The target is a gp16 family protein from Enterobacteriaceae.

Target sequence: MRANTIKLIHVARRSLGLDDETYRSMLASVVPGKSSCRDMSDAQLNKVLETMKTRGFSPVPRPKPVVPAGIAGKIRTIWTVMHRQGFVTRNDDAAIDAYVRRITRLRNGGEGVAKLVWLRDDHAMAVLETLKKWHMRCMLEHLPGNGLKPTYERTCERYQQLQSK

Starting binder, a nanobody numbered sequentially along its chain: QVQLVESGGGLVQAGGSLRLSCAASGSIGGASGSGWYRQAPGKQRELVAAIFDDGGTNYADSVKGRFTLSRDNAKNTVYLQMNSLKPEDTAVYYCNVVSYGEYWGQGTQVTVSS

Modelled complex:
């Protein structure tokens, strides 16, 4: 977290075109007495980043094209959709890996599988199907019953229409 | 803000039965996986049984054939039917639920007398 905040501050510095003198003056104006991120607390770093946002920095990184193959890619795609819909609060490898580890720990009674990319096909399919049903239930909590047995694809379509209103 | 409410523990004679319940309070959109762990005095917490959204289950070898896990999706409740109880089953039983996060109940005592 600290390291990510510092990285974003450096990205913001480049994006805003701040030379060193202007950058250090900005830091000192936000956190009196400090002209380097190394001397700042996590709270002070966040305040610096928020100030840079008010000066026009957008912290949304341009996503690299990801060409995930197979079941792991489907898991990442569903997770990304759930994040956009507000059902999960983080969309990074650490969050997905933590979920994978928790579910697989329940399945094998031991340590679980620590990373999504380490899942074998049988475990990966089980995680995928579990995630799809969890996602479907999250969406169904916001949808009126229509008397039909829900399917994942139809529930996704219905939820998207609700969000488009 | 999700709480798990466990019930059904208690004292029972060996060979007897108990049914544990774990109900989620608050909205979590359902659970991806849920089940029961137990911890006996002086021992590590161990998985007893788990059930998943795909219908799969996992049972510890020590409880297979004696314990049955079931789920009522409409009530967000998981049940553990414990039959043929042995003194070795004496432990605090914890409900565990995995959704976005991981949630634990406060634990319920099961004591099996000889």
């Amino acid at each position: 977290m600290r390291a990510n905040t510092i990285k974003l501050i450096h990205v913001a510095r480049r994006s805003l075109g701040l030379d060193d003198e202007t950058y250090r003056s900005m830091l000192a104006s936000v956190v009196p007495g400090k002209s380097s991120c190394r001397d700042m607390s996590d709270a002070q770093l966040n305040k610096v980043l928020e100030t840079m946002k008010t000066r026009g920095f957008s912290p949304v990184p341009r996503p690299k094209p990801v060409v995930p193959a197979g079941i792991a890619g489907k898991i990442r795609t569903i997770w990304t959709v759930m994040h956009r819909q507000g059902f999960v609060t983080r969309n990074d490898d650490a969050a997905i890996d933590a979920y994978v580890r928790r579910i697989t720990r329940l399945r094998n009674g031991g340590e679980g599988v620590a990373k999504l990319v380490w899942l074998r096909d049988d475990h990966a399919m089980a995680v995928l199907e579990t995630l799809k049903k969890w996602h479907m239930r999250c969406m169904l909590e916001h949808l009126p019953g229509n008397g039909l047995k829900p399917t994942y694809e139809r529930t996704c379509e219905r939820y998207q229409q609700l969000q488009s209103k | 803000q999700v709480q798990l409410v466990e019930s059904g523990g208690g004292l029972v004679q060996a060979g007897g039965s108990l049914r544990l319940s774990c109900a989620a309070s608050g909205s979590i959109g359902g659970a991806s996986g849920s089940g029961w762990y137990r911890q006996a005095p002086g021992k590590q917490r161990e998985l007893v049984a788990a059930i998943f959204d795909d219908g799969g289950t996992n049972y510890a070898d020590s409880v297979k054939g004696r314990f049955t896990l079931s789920r009522d999706n409409a009530k967000n409740t998981v049940y553990l039917q414990m039959n043929s109880l042995k003194p070795e089953d004496t432990a605090v039983y914890y409900c565990n639920v995995v959704s976005y996060g991981e949630y634990w109940g406060q634990g319920t005592q099961v004591t099996v007398s000889s």

All structures and binding outcomes here are computational predictions, and none has been measured.

What does D53N do in the binder's CDR2? D53 forms a salt bridge with target R137, lies against K133 and hydrogen-bonds to the backbone of W134. The mutation is predicted to be advantageous and becomes the running best. N53 gives up the salt bridge, hydrogen-bonds to the target's T130 backbone and rests against T130 and K133. A neutral amide can both donate and accept hydrogen bonds, which may suit this helical surface better than a charge.

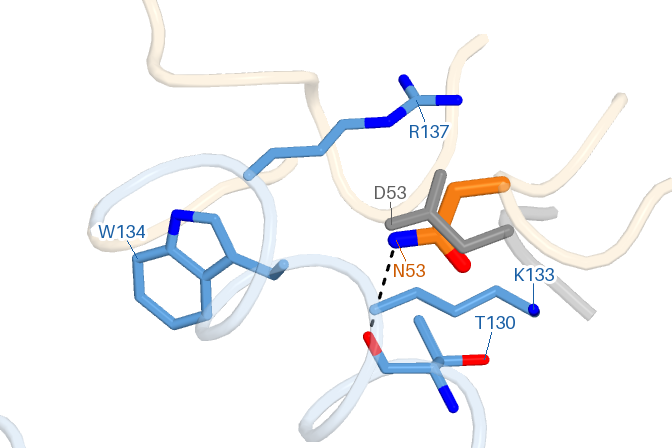
D53N near target T130, K133, W134 and R137, with the old side chain gray, the new one orange and target residues blue. The close-ups each come from a single predicted structure, whose polar contacts are dashed; the text counts only contacts that most of the models share.

How does A50R fare? A50, also in CDR2, sits against target L106. The predicted loss is large, and the variant cannot be placed reliably on the target. Arginine is probably too long and too charged for a spot beside a leucine flanked by the target's own R105 and R107.

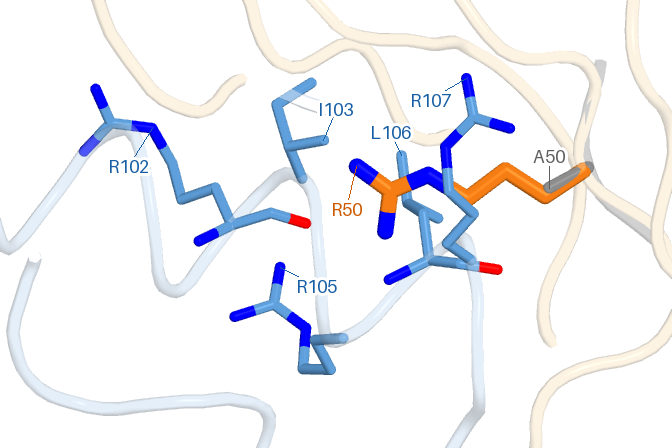
A50R overlaid on the earlier pose, with target R102, I103, R105, L106 and R107.

What follows from Y100W in CDR3? Y100 contacts target W79, V88, T89 and W134, and hydrogen-bonds to T89, to the R90 backbone and, through its own backbone, to R102. The variant ranks lower than the running best. W100 keeps only the W134 contact and the bond to R102, suggesting that the larger ring cannot engage the target loop around T89.

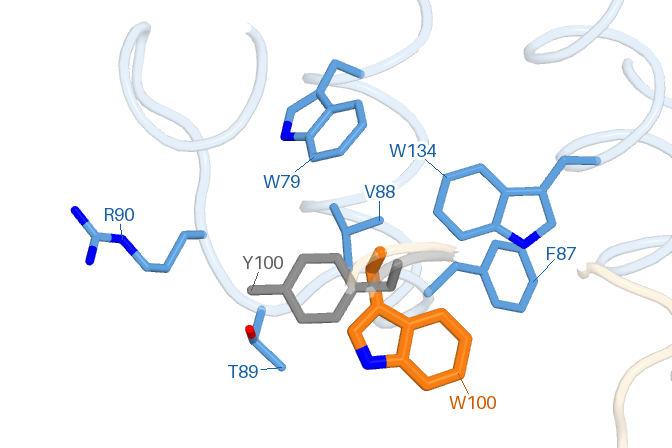
Y100W with target W79, V88, T89, R90 and W134.

What is the effect of G29D in CDR1? G29 only grazes target W134, R137, C138 and E141. The mutation is predicted to be neutral and is not kept. D29 forms a salt bridge with target R137, but the cost of taking water away from both charges may cancel its benefit.

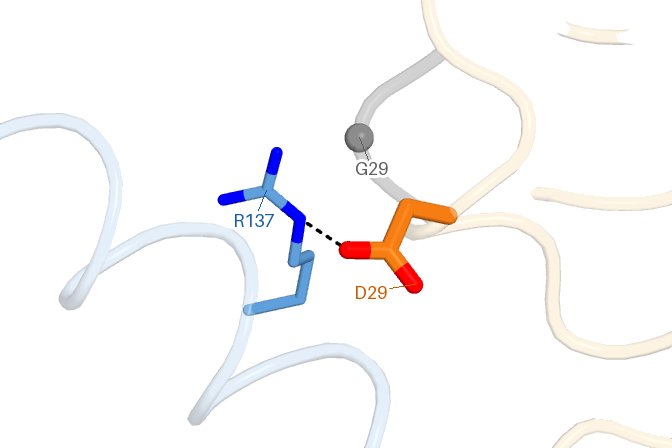
G29D beside target R137, with the old binder overlaid on the new pose.

How does G101L compare? G101, in CDR3, makes only faint contact with target R102. The mutation is predicted to be tolerated, without a gain, so glycine stays. Leucine hardly reaches R102 either, and probably finds little target surface to cover.

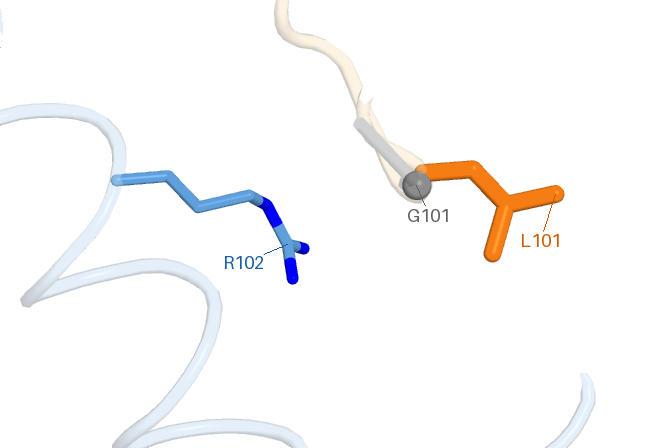
G101L beside target R102.

What happens with F52G in CDR2? The ring of F52 rests on target L106 and R107. Predicted binding is far weaker, and no dependable model of the complex emerges. Removing the side chain likely strips away nonpolar contact with this helix and may loosen CDR2.

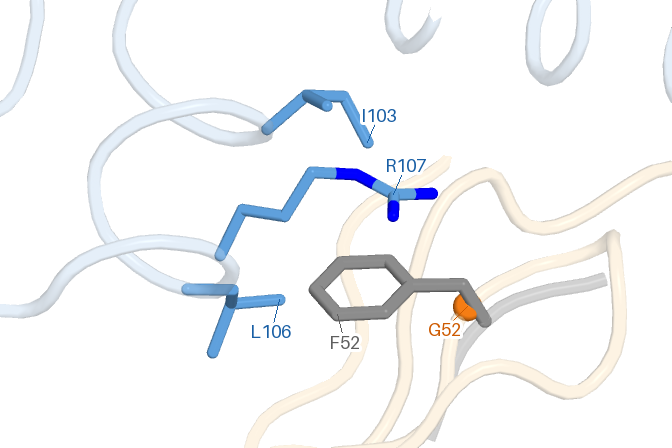
F52G overlaid on the earlier pose, with target I103, L106 and R107.

Where does Y100F rank? Y100 still spans target W79, V88, T89 and W134, with hydrogen bonds to T89, R90 and R102. The mutation is predicted to be deleterious. F100 retains only the contact with W134. Since phenylalanine lacks just the hydroxyl, that polar tip appears to anchor the residue at the target loop.

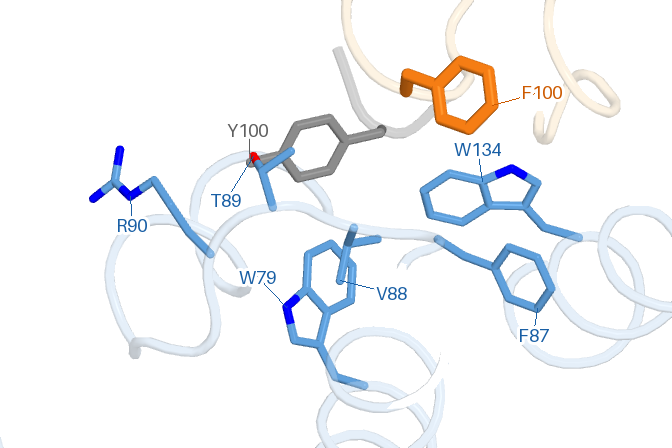
Y100F with target W79, V88, T89, R90 and W134.

What comes of S34L in CDR1? S34 lies just within reach of target L106. The mutation is predicted to be severely damaging, leaving the binder's placement uncertain. The contacts do not explain this, although leucine might crowd neighboring residues within the binder.

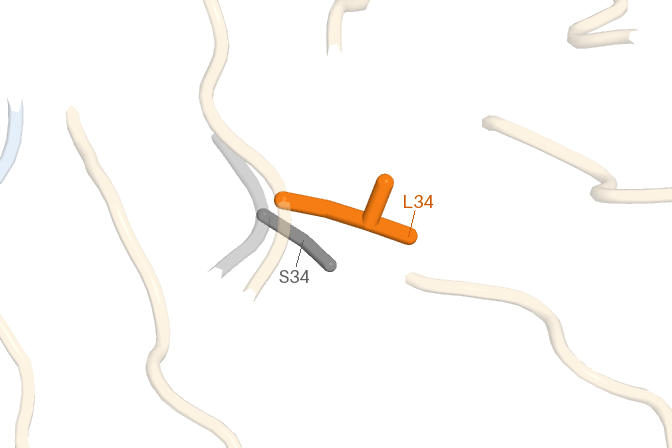
S34L overlaid on the earlier pose, with no target residue close enough to be drawn.

How does the interface respond to N53R? N53 hydrogen-bonds to the target's T130 backbone and touches T130 and K133. The variant ranks far lower, with no trustworthy bound structure. A long, positive side chain is probably hard to accommodate beside target K133 and R137.

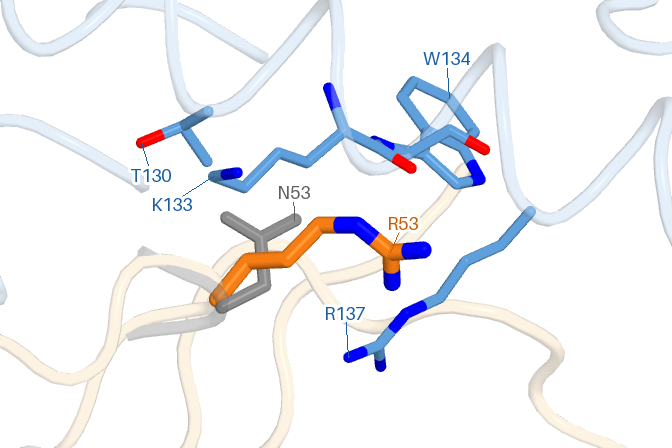
N53R overlaid on the earlier pose, with target T130, K133, W134 and R137.

What does F52L do? F52 lies on target L106 and R107. The predicted gain is large, and this variant, which also carries D53N, becomes the running best. L52 keeps those contacts and reaches target I103 as well, although framework Y37 of the binder no longer rests on L106. Taken with the glycine trial, this suggests that the site needs nonpolar bulk, and that a branched chain fits the helix better than a flat ring.

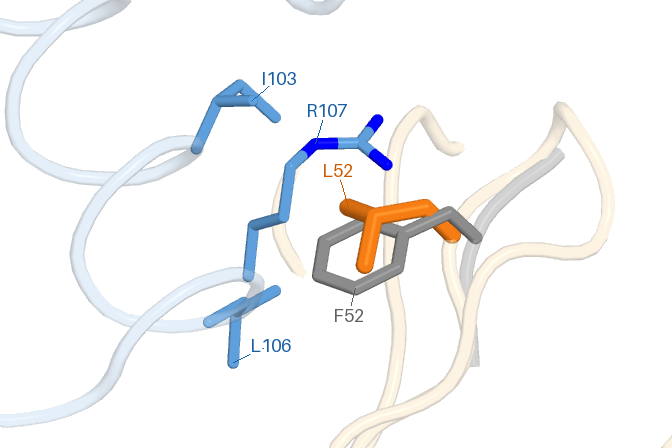
F52L with target I103, L106 and R107.

What is the result of N58A in CDR2? N58 hydrogen-bonds to the backbone of target L106 and R107 and leans on R107. Predicted binding is much weaker. A58 scarcely reaches either residue and has no polar group to offer. The amide probably secures this end of the target helix, where backbone groups tend to need partners.

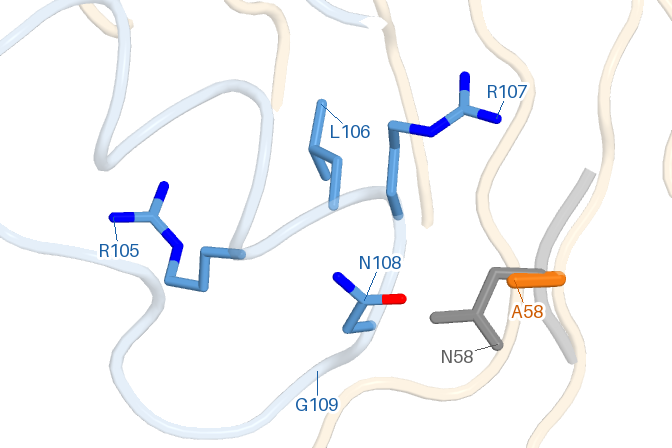
N58A with target R105, L106, R107, N108 and G109.

How does N53S fare? N53 contacts target T130 and K133 and bonds to the T130 backbone. The variant ranks about level with the running best, so asparagine stays. S53 preserves the backbone bond and now touches target W134, while several other contacts shift. A small, uncharged hydrogen-bonding group seems to be enough here.

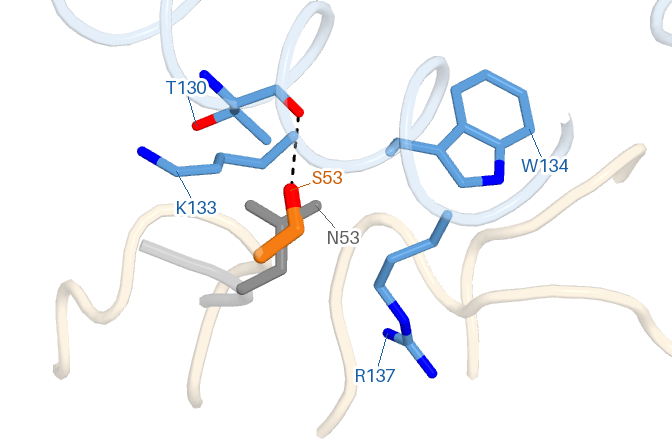
N53S with target T130, K133, W134 and R137.

What about S99T in CDR3? The binder's S99 only brushes the target's Y99, R102 and W134. The mutation is predicted to be neutral and is not carried forward. T99 settles against target W134, and binder E102 gains a salt bridge with target R102. These additions may simply be too modest to matter.

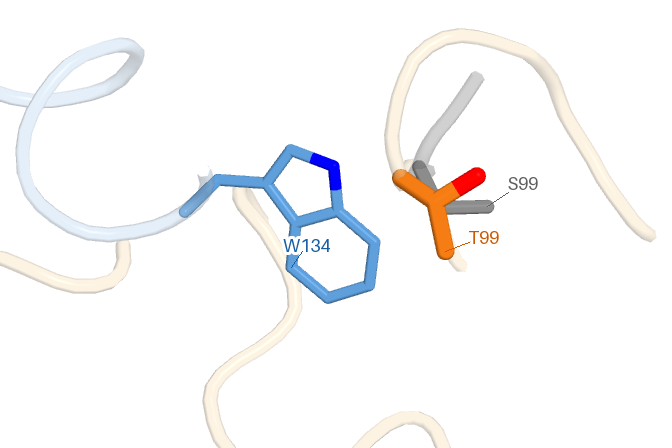
S99T beside target W134.

How does N53Y compare? N53 remains against target T130 and K133, bonded to the T130 backbone. The mutation is predicted to be strongly deleterious. Y53 touches target K133 and R137 and hydrogen-bonds to R137, but the T130 bond is gone, as is the contact between binder D54 and target K133. Both high-ranking residues here, asparagine and serine, make the T130 bond, and tyrosine is probably too large to do so.

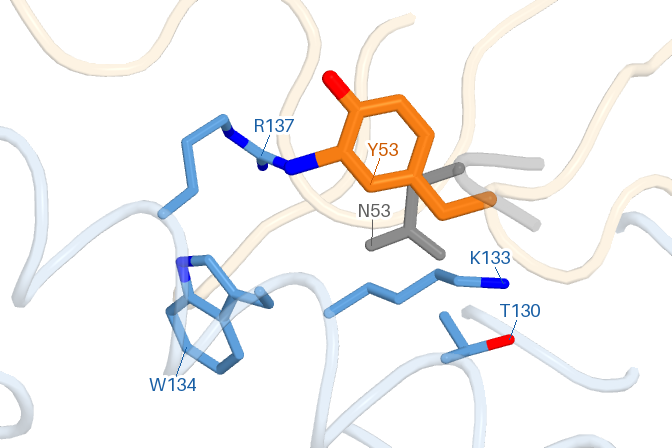
N53Y with target T130, K133, W134 and R137.

What happens with Y100E? Y100 touches target W79, V88, T89 and W134 and hydrogen-bonds to T89, R90 and R102. The mutation is predicted to be beneficial and joins the running best. E100 keeps all these contacts and also bonds to the target's T89 backbone, while binder S99 comes to rest on target W134. A carboxylate is well suited to accepting hydrogen bonds from a loop backbone. Given the losses with tryptophan and phenylalanine, bonding to this loop appears to matter more than an aromatic ring.

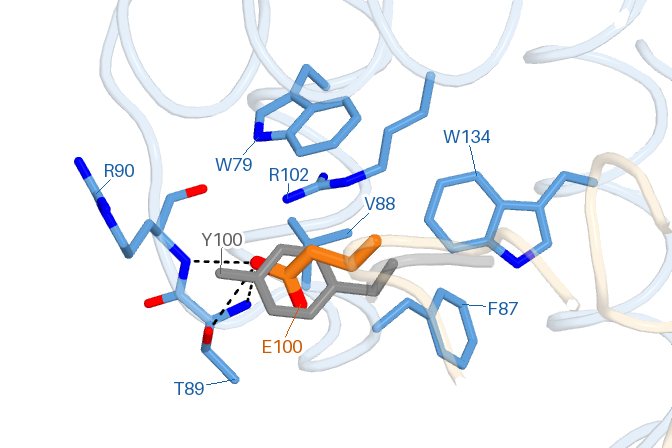
Y100E with target W79, V88, T89, R90, R102 and W134.

The best design overall carries F52L+D53N+Y100E. It ranks far higher than the starting binder, and its interface is predicted with confidence.

Final sequence: QVQLVESGGGLVQAGGSLRLSCAASGSIGGASGSGWYRQAPGKQRELVAAILNDGGTNYADSVKGRFTLSRDNAKNTVYLQMNSLKPEDTAVYYCNVVSEGEYWGQGTQVTVSS

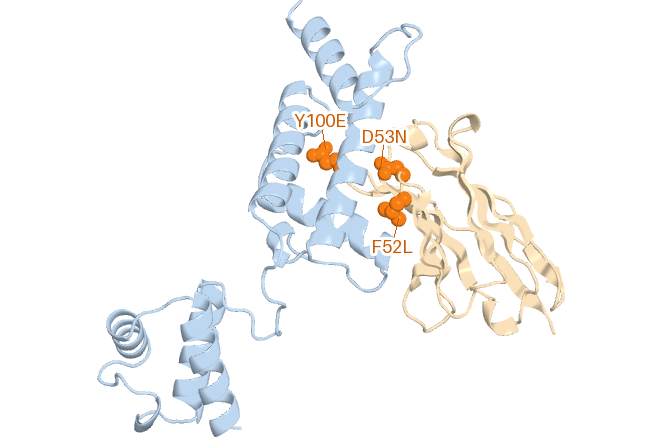
The final complex, with the target pale blue, the binder pale orange and the side chains that differ from the start as orange spheres.

For this target, the predictions favor a binder that combines nonpolar contact around target L106 with hydrogen bonds to the target backbone. On the helix bearing I103, L106 and R107, they favor leucine at binder position 52, the small alanine at 50, and asparagine at 58 to bond to the backbone. Binder position 53 does best with a compact, neutral, polar residue, asparagine or serine, that reaches target T130. Position 100 does best with glutamate, which bonds to the target loop at T89 and R90 while lying against W79 and W134.

The predictions disfavor arginine at binder position 50, arginine or tyrosine at 53, leucine at 34, glycine at 52, alanine at 58, and phenylalanine or tryptophan at 100. The mutations tried at 29, 99 and 101 make little predicted difference, even when they add a salt bridge.